# Fitting an antibody to a mixed polar and nonpolar surface

A surface that mixes charged side chains, hydrocarbon patches and exposed backbone poses a chemical problem: a binder must cover the greasy parts without stranding the polar groups it takes out of water. Our example is a carboxymuconolactone decarboxylase family protein from Lactobacillus, and the binder is an antibody Fv. The structures and outcomes here are all computed predictions, with no affinity measurements behind them.

Target: MSIKDEAQAAHANLLAKTDPEALERINHFAFDELQNDVDLPDRTKMLSTLAYLLGCQGLDEYKIMLPVALDNSVSPVGAKEVLYQAPDYLGLSRVLPFFKATNDILTARGIKLPLAG

Starting design: VH: EVQLQESGPSLVKPSQTLSLTCSVTGDSITSGYWSWIRKFPGNKLEYMGYIYDDGDTAYHPSLKSRISITRDTSKNQYYLQLNSVTTEDTATYYCARTPPEYWGQGTSVTVSS VL: DIVLTQSPATLSVTPGDSVSLSCRASQSILIMLHWYQQKSHESPRLLIKYRSWLLSGIPSRFSGSGSGTDFTLSINSVETEDFGMYFCQQSLEMPFTFGGGTKLEIK

A model of the two together, with the target as the first chain:
């Protein structure tokens, strides 16, 4: 069970009824052309996913993928480290909504804030 | 392959503390989310809580005053303590890794005088 | 707490029938819904995670679908080994919760 397959499932639900041709092209590009040649550790894949969702300002998709990342070897501290690295590149105002989303999700899942460590 | 196995007493008297051990092989408990789940008579499942990476825990709010999940990383084991048990705590107890792809076999615990 | 309501409580079918089991959440749980099978005297077995992701080793006759608060487990052409209890579970928000279950039994 790979991160690629989880992403395909999420995209299928979003577009299957409204944009089936676009879904087919997205799946082909994301999964056939950008293939993973070697399994990366799940943590590395998930951290990379969170980082580029932050970079492209994909807040709705970030809210979906953060709980998945937490289930797949990303610690709460690790998830926040993605955000701590971002203000120098993105500007603080672009990062703050992701801090709020992250805190909301961690708190909903029972994680105590502030994080130890 | 990750394997989990519960151990502990099958009978506990009311007001005592239920103590269970989950022994884990095939992965380190120092990463991931390691859970206790119980199944009551009548097929009701309850997610009791978990311990994660840095040893922090998250608990079902209704159990928070009586539950403790701890671990010993040198033994690759984690533990459930449930204080002040009543007959309503009679259940089959499972340890599991979240998302629970891996479950222990379960251990039946009866709380009775 | 997020309540998961499973229906029907019992579903009686003949092997070869195709069936759908329902799980409805009291609020949106995104994709954080998982389906388990539990047979008598066994531990629960995860069939599907994140709404639609079929685990390795689970027959392809099982599938999951849904949106928002309404989720469905489908079994295309039930086989005799499929009879047992089925539970949904959400993992978005503590306390994580399970549905009450659907018993799939032979008619």
């Amino acid at each position: 069970m790979s991160i690629k397959d989880e992403a395909q499932a999420a995209h299928a639900n979003l577009l299957a009824k409204t944009d089936p041709e676009a879904l087919e092209r997205i799946n082909h590009f994301a999964f056939d052309e950008l293939q993973n040649d070697v399994d990366l550790p799940d943590r590395t894949k998930m951290l990379s996913t969170l980082a580029y969702l932050l970079g492209c300002q994909g807040l709705d998709e970030y809210k979906i993928m953060l709980p998945v990342a937490l289930d797949n070897s990303v610690s709460p501290v690790g998830a926040k480290e993605v955000l701590y690295q971002a203000p120098d590149y993105l500007g603080l105002s672009r990062v703050l909504p992701f801090f709020k989303a992250t805190n909301d999700i961690l708190t909903a899942r029972g994680i105590k804030l502030p994080l130890a460590g | 392959e990750v394997q989990l196995q519960e151990s502990g007493p099958s009978l506990v008297k009311p007001s005592q503390t239920l103590s269970l051990t989950c022994s884990v092989t095939g992965d380190s408990i120092t990463s991931g989310y390691w859970s206790w789940i119980r199944k009551f008579p009548g097929n009701k499942l309850e997610y009791m809580g978990y311990i994660y990476d840095d040893g922090d825990t998250a608990y079902h709010p209704s159990l928070k005053s009586r539950i403790s999940i701890t671990r010993d990383t040198s033994k690759n084991q984690y533990y459930l303590q449930l204080n002040s048990v009543t007959t309503e705590d009679t259940a089959t107890y499972y340890c599991a890794r979240t998302p629970p792809e891996y479950w222990g076999q379960g251990t039946s615990v009866t709380v009775s005088s | 707490d997020i309540v998961l309501t499973q229906s029907p409580a019992t579903l009686s079918v003949t092997p070869g029938d195709s069936v759908s089991l329902s799980c409805r959440a009291s609020q949106s749980i995104l994709i954080m819904l998982h389906w388990y099978q539990q047979k008598s005297h066994e531990s629960p077995r995860l069939l599907i995670k994140y709404r639609s992701w079929l685990l390795s080793g689970i027959p392809s006759r099982f599938s999951g679908s849904g949106s928002g608060t309404d989720f469905t487990l489908s079994i295309n052409s039930v086989e005799t080994e499929d009879f047992g209890m089925y539970f949904c579970q959400q993992s978005l928000e503590m306390p994580f919760t399970f549905g009450g279950g659907t018993k799939l039994e032979i008619k």

Binder residues are marked VH or VL and numbered sequentially along each chain, rather than by an antibody scheme. Unmarked residues belong to the target. Each variant is built on and compared with the current lead, initially the starting design.

## 1. What does a charge reversal in CDR-H2 do?

VH p.Asp54Arg leaves predicted affinity about the same. The aspartate only grazes target Ala116, and the arginine finds no lasting partner, so charge here seems to matter little in this pose. The starting design remains the current lead.

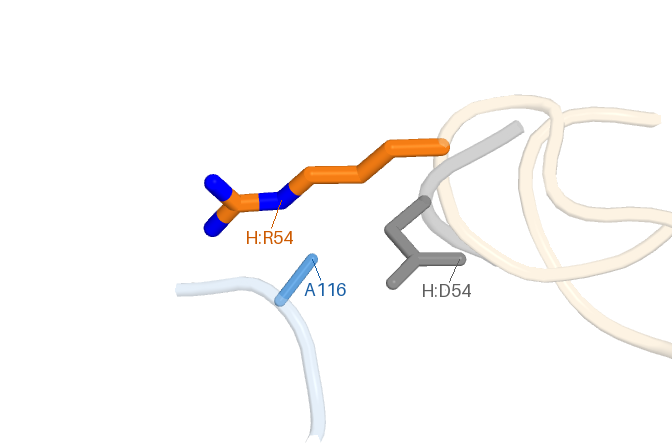
VH p.Asp54Arg is shown with Ala116, with the old side chain gray, the new one orange and target residues blue. The close-ups each come from a single predicted structure, whose polar contacts are dashed; only those that persist from model to model count as bonds in the text.

## 2. How do two tyrosines and an aspartate fare in VH?

Together, VH p.Asp54Tyr, p.Ala58Asp and p.Pro99Tyr bring a large predicted loss. VH Ala58 had rested against Gly110 and VH Pro99 against Asp71, but the variant cannot be placed reliably on the target. Larger side chains may crowd those close contacts, though no single mutation can be blamed.

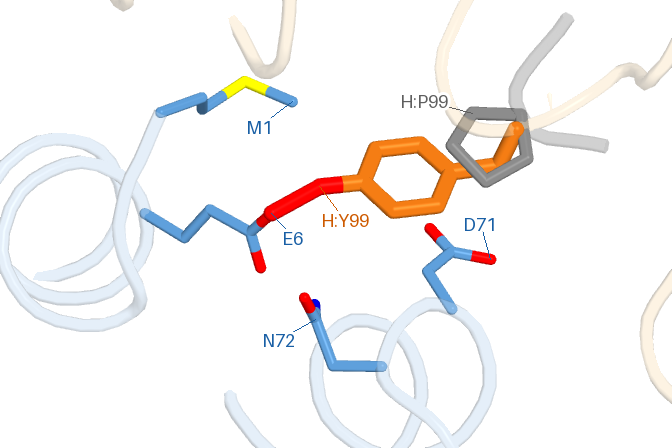
VH p.Pro99Tyr is shown with Met1, Glu6, Asp71 and Asn72.

## 3. What happens with proline in CDR-L3?

VL p.Ser91Pro is expected to reduce affinity. The serine's backbone hydrogen-bonds to Arg109, whereas the proline variant has no dependable pose. Proline restricts the backbone and removes a hydroxyl, either of which could unsettle this loop.

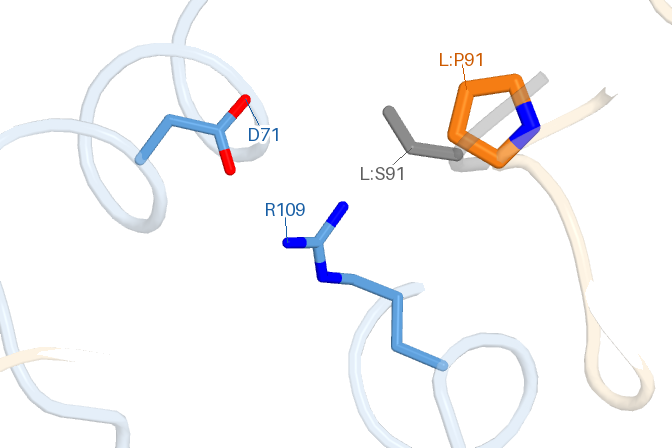
VL p.Ser91Pro is shown with Asp71 and Arg109.

## 4. What about charges opposite Asp71 and Arg109?

VH p.Pro99Arg with VL p.Met32Ser and p.Phe96Glu is predicted to diminish binding sharply. The original residues lie against Asp71, Pro67 and Arg109, respectively, and the variant's placement is uncertain. The new charges look complementary on paper, but the combination gives up nonpolar packing, and burying charges probably costs more than it returns.

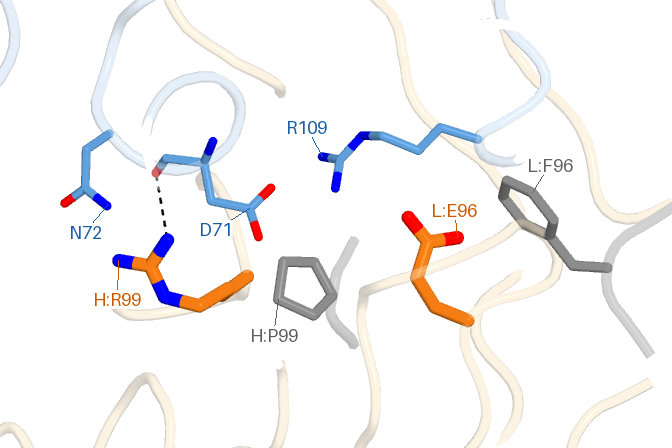
VH p.Pro99Arg and VL p.Phe96Glu are shown with Asp71, Asn72 and Arg109.

## 5. What does a smaller side chain in CDR-L2 change?

VL p.Leu55Val is expected to enhance affinity, and becomes the current lead. Neither residue touches the target consistently, but nearby VL Trp53 now packs against Glu6 and Val68. The effect is probably indirect, with valine changing how the loop presents its neighbor.

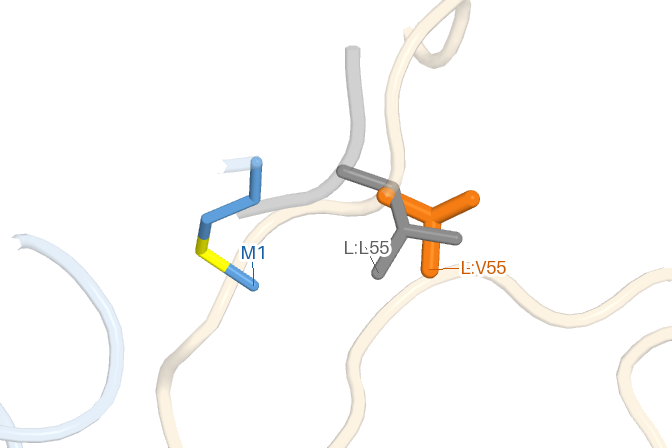
VL p.Leu55Val is shown with Met1.

## 6. How does the CDR-L3 proline behave in this background?

Repeating VL p.Ser91Pro gives a large predicted loss. The backbone hydrogen bond to Arg109 survives, but the pose shifts: VH Tyr50 leaves Ile111, and VL Tyr50 loses its packing on Asp71 and its hydrogen bond to Asn72. Keeping a local bond seems insufficient when contacts across both chains give way.

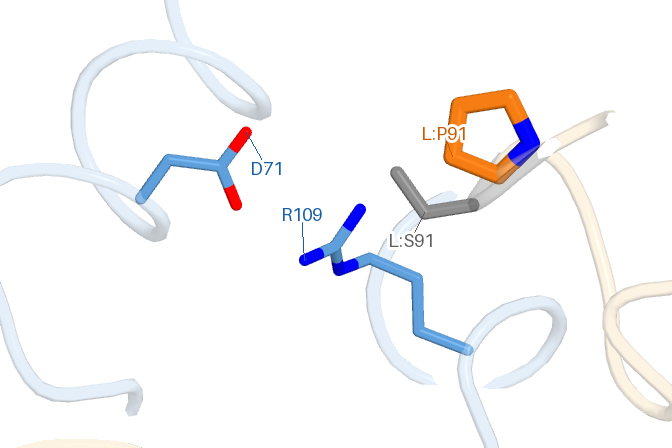
VL p.Ser91Pro is shown with Asp71 and Arg109 in the updated background.

## 7. What follows from glycine in CDR-H2 and leucine in CDR-H3?

The pair VH p.Tyr52Gly and p.Pro99Leu is predicted to diminish binding. The tyrosine had covered Ile111 and hydrogen-bonded to the Lys112 backbone, and glycine replaces neither contact. Leucine only brushes Asp71, where proline had packed. VH Thr98 picks up Asp71, but VH Tyr50 loses Ile111 and VL Trp53 loses Glu6. Uncovering Ile111 is a plausible cost, although the mutations are not separated.

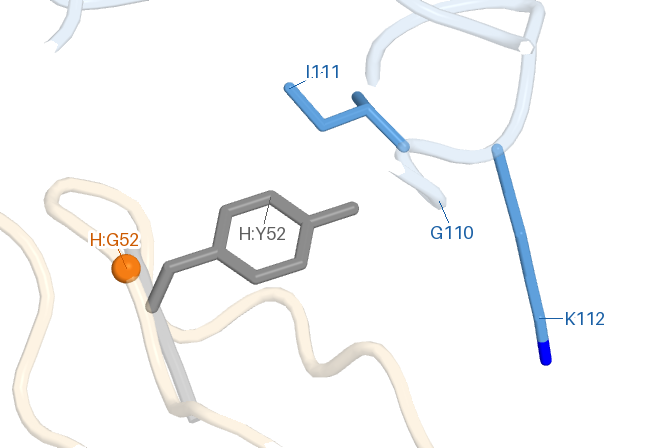
VH p.Tyr52Gly is shown with Gly110, Ile111 and Lys112.

## 8. How do three aliphatic replacements fare?

A predicted gain follows VH p.Tyr33Met, VH p.Thr57Ile and VL p.Trp53Ile, and all three enter the current lead. Both VH positions make only glancing contacts before and after. VL Trp53 had packed on Met1, Glu6 and Val68, while isoleucine settles on the helix at Asp5 and Glu6. Meanwhile, VH Asp56 gains packing against Pro76, Ile111 and Leu115. Better seating of CDR-H2 may explain the result, but the credit belongs to the set.

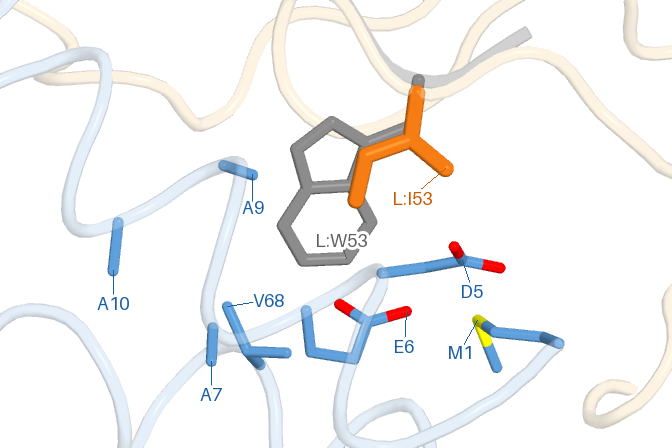
VL p.Trp53Ile is shown with Met1, Asp5, Glu6, Ala9 and Val68.

## 9. What if two side chains near Arg109 shrink?

Combining VH p.Tyr50Thr with VL p.Ser91Gly is expected to reduce affinity. Glycine keeps the backbone bond to Arg109, but threonine loses the tyrosine's hydrogen bond to the Arg109 backbone and its packing on Ile111, presumably for lack of reach. VH Tyr52 also lets go of Leu70 and Ser75. New contacts from VH Met33 to Asn72, Ser73 and Val74 apparently do not compensate.

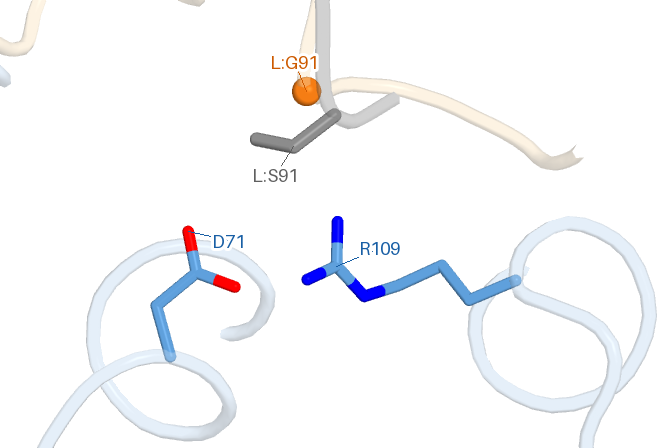
VL p.Ser91Gly is shown with Asp71 and Arg109.

## 10. Tyrosine or tryptophan at VH 52?

On its own, VH p.Tyr52Trp is predicted to diminish binding greatly. Tyrosine fits among Leu70, Ser75, Pro76 and Ile111 and hydrogen-bonds to the Leu70 backbone. With tryptophan, no convincing pose emerges. The bulkier ring, which lacks the hydroxyl, probably cannot reproduce that fit.

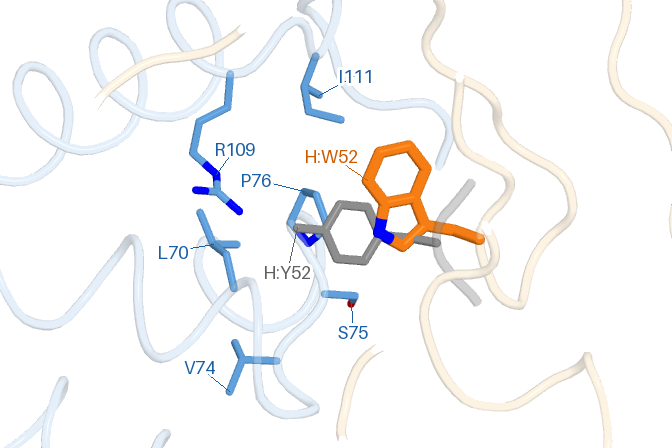
VH p.Tyr52Trp, overlaid on the earlier design's pose, is shown with Leu70, Ser75, Pro76 and Ile111.

## 11. Acid or amide at VH 56?

VH p.Asp56Asn is predicted to boost binding and is carried forward. Both residues pack on Ile111 and Leu115 and hydrogen-bond to the Ala116 backbone, while asparagine trades packing on Pro76 for Ala116. A neutral amide likely pays less than a carboxylate for leaving water beside this nonpolar patch.

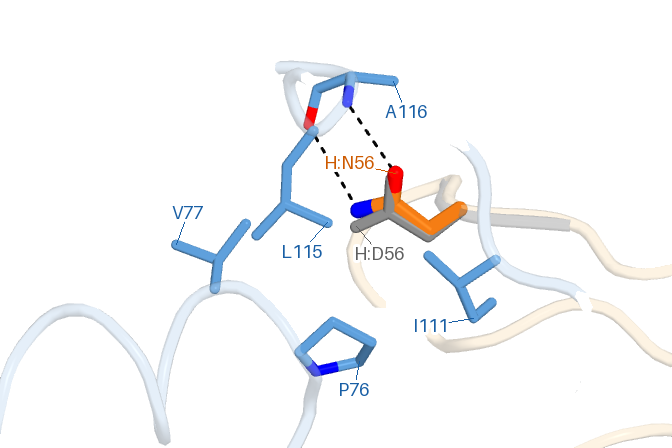
VH p.Asp56Asn is shown with Pro76, Ile111, Leu115 and Ala116.

## 12. What do two changes at the VH margins do?

VH p.Ile57Asp with p.Thr98Gly yields a predicted gain, and both join the current lead. Before and after, VH 57 merely skims Gly110 and Ile111, and VH 98 skims Asp71. VH Met33 now packs on Asp71, and VH Pro99 moves there from Asn72. The loops may have adjusted slightly, but the mutated residues' own contacts do not explain the gain.

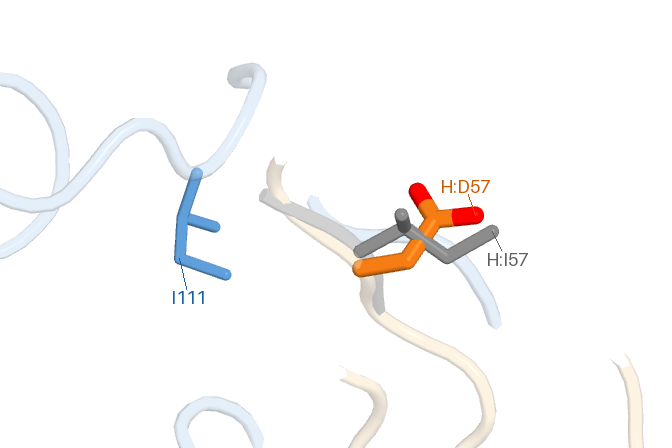
VH p.Ile57Asp is shown with Ile111.

## 13. What happens when both chains change at position 50?

VH p.Tyr50Val, VL p.Tyr50Glu and VL p.Leu92Ile together are expected to reduce affinity substantially. Valine loses the Arg109 backbone bond and the Ile111 packing. Glutamate keeps Val68 and Asn72 but abandons Asp71, whose like charge may repel it. Isoleucine packs on Pro67, which leucine had only grazed, yet contacts elsewhere with Leu70, Ile111 and Ile64 disappear. The missing tyrosines are the likeliest causes.

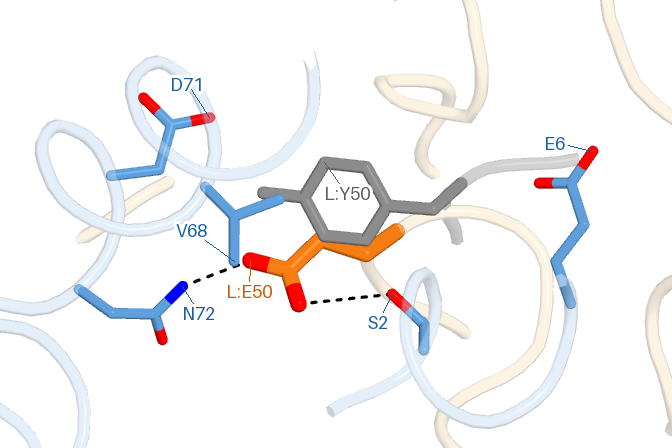
VL p.Tyr50Glu is shown with Val68, Asp71 and Asn72.

## 14. How do a framework acid and a CDR-L3 tryptophan fare?

Predicted binding is essentially unchanged by VL p.Lys49Glu and p.Met94Trp, and neither is kept. The framework position packs on Met1 with either charge. Tryptophan preserves methionine's packing on Arg109 and Gly110 and its backbone-to-backbone bond with Ala108, a bond that needs no particular side chain. Added contacts elsewhere, including a hydrogen bond from VH Tyr52 to Arg109, come as VL Met32 leaves Val68.

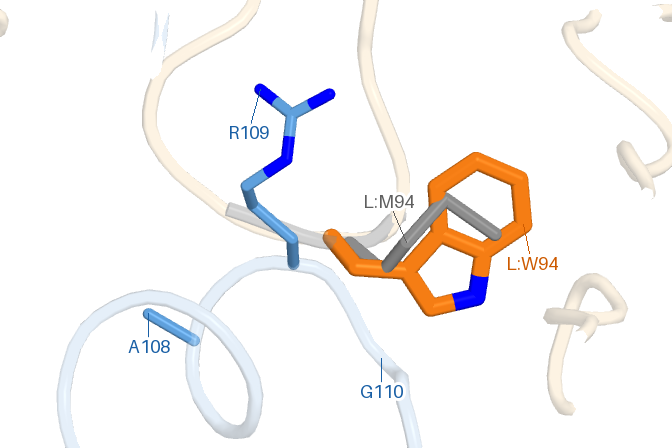
VL p.Met94Trp is shown with Ala108, Arg109 and Gly110.

## 15. What does swapping two VL leucines do?

VL p.Leu30Tyr and p.Leu92Ile make no clear difference to expected affinity, so the current lead stands. Tyrosine loses a faint contact with Lys63, and isoleucine stays loosely near Pro67 and Arg109, also brushing Ala108. VL Ile53 slips off Asp5. Both mutated positions appear peripheral, which further suggests that the tyrosine replacements drove the predicted loss in variant 13.

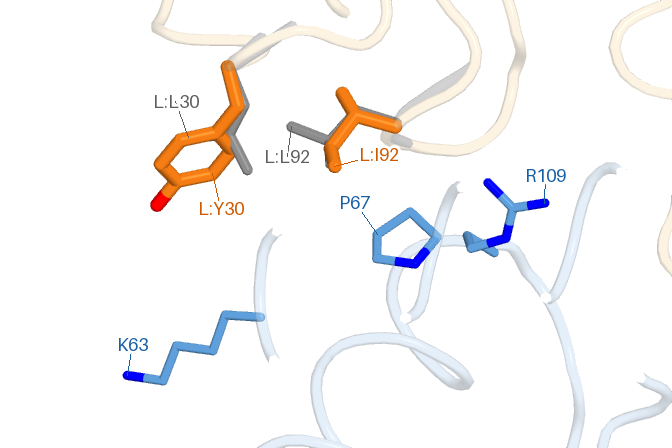
VL p.Leu92Ile and p.Leu30Tyr are shown with Lys63, Pro67 and Arg109.

## 16. What about three more hydrophobic residues?

A large predicted loss comes with VH p.Ala58Leu, VL p.Ser56Ala and VL p.Leu92Phe. Leucine still packs on Gly110, VL 56 stays clear of the target, and phenylalanine only skims Ala108 and Arg109. VH Asn56 loses its packing on Ala116. Extra bulk might displace CDR-H2, but these small contact changes do not account for so large a drop.

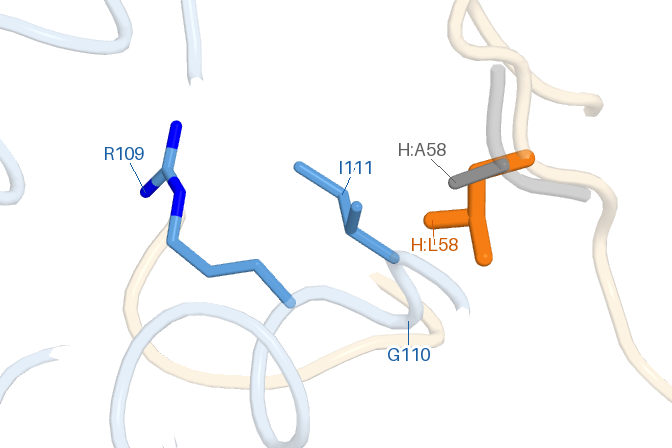
VH p.Ala58Leu is shown with Arg109, Gly110 and Ile111.

## What does this target want from a binder?

Variant 12 is the best overall, with a confidently modelled interface and a large predicted gain over the start. It carries VH p.Tyr33Met, p.Asp56Asn, p.Thr57Asp (by way of isoleucine) and p.Thr98Gly, plus VL p.Trp53Ile and p.Leu55Val.

Final design: VH: EVQLQESGPSLVKPSQTLSLTCSVTGDSITSGMWSWIRKFPGNKLEYMGYIYDDGNDAYHPSLKSRISITRDTSKNQYYLQLNSVTTEDTATYYCARGPPEYWGQGTSVTVSS VL: DIVLTQSPATLSVTPGDSVSLSCRASQSILIMLHWYQQKSHESPRLLIKYRSILVSGIPSRFSGSGSGTDFTLSINSVETEDFGMYFCQQSLEMPFTFGGGTKLEIK

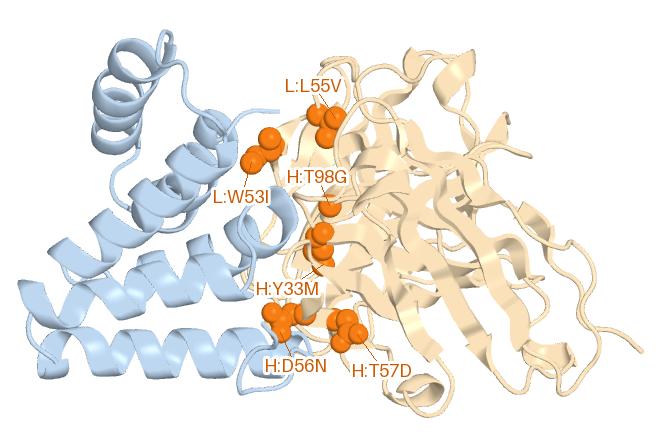
The final complex has the target in pale blue, the binder in pale orange and side chains that differ from the start as orange spheres.

The predictions favor tyrosines that pack and hydrogen-bond at once: VH Tyr50 at Ile111 and the Arg109 backbone, VH Tyr52 at Leu70 and Pro76, and VL Tyr50 at Val68, Asp71 and Asn72. Of these, only VH Tyr52 is tested alone. Beside Ile111 and Leu115, they favor a neutral amide at VH 56.

In the final model, CDR-L3 holds Ala108 and Arg109 through its backbone, with VL Phe96 against Arg109 and the small, polar VL Ser91 also bonding to Asp71. VH Met33 and Pro99 pack on Asp71, VH Asp54 bonds to Ser75 and the Val77 backbone, and VL Arg51 and Ile53 engage the N-terminal helix. Valine is preferred at VL 55, apparently for its effect on its neighbors.

The predictions argue most directly against proline at VL 91 and tryptophan at VH 52. Evidence from combined mutations also discourages shortening the tyrosines, enlarging VH Ala58, replacing VH Pro99, or exchanging nonpolar packing for charges that merely look complementary.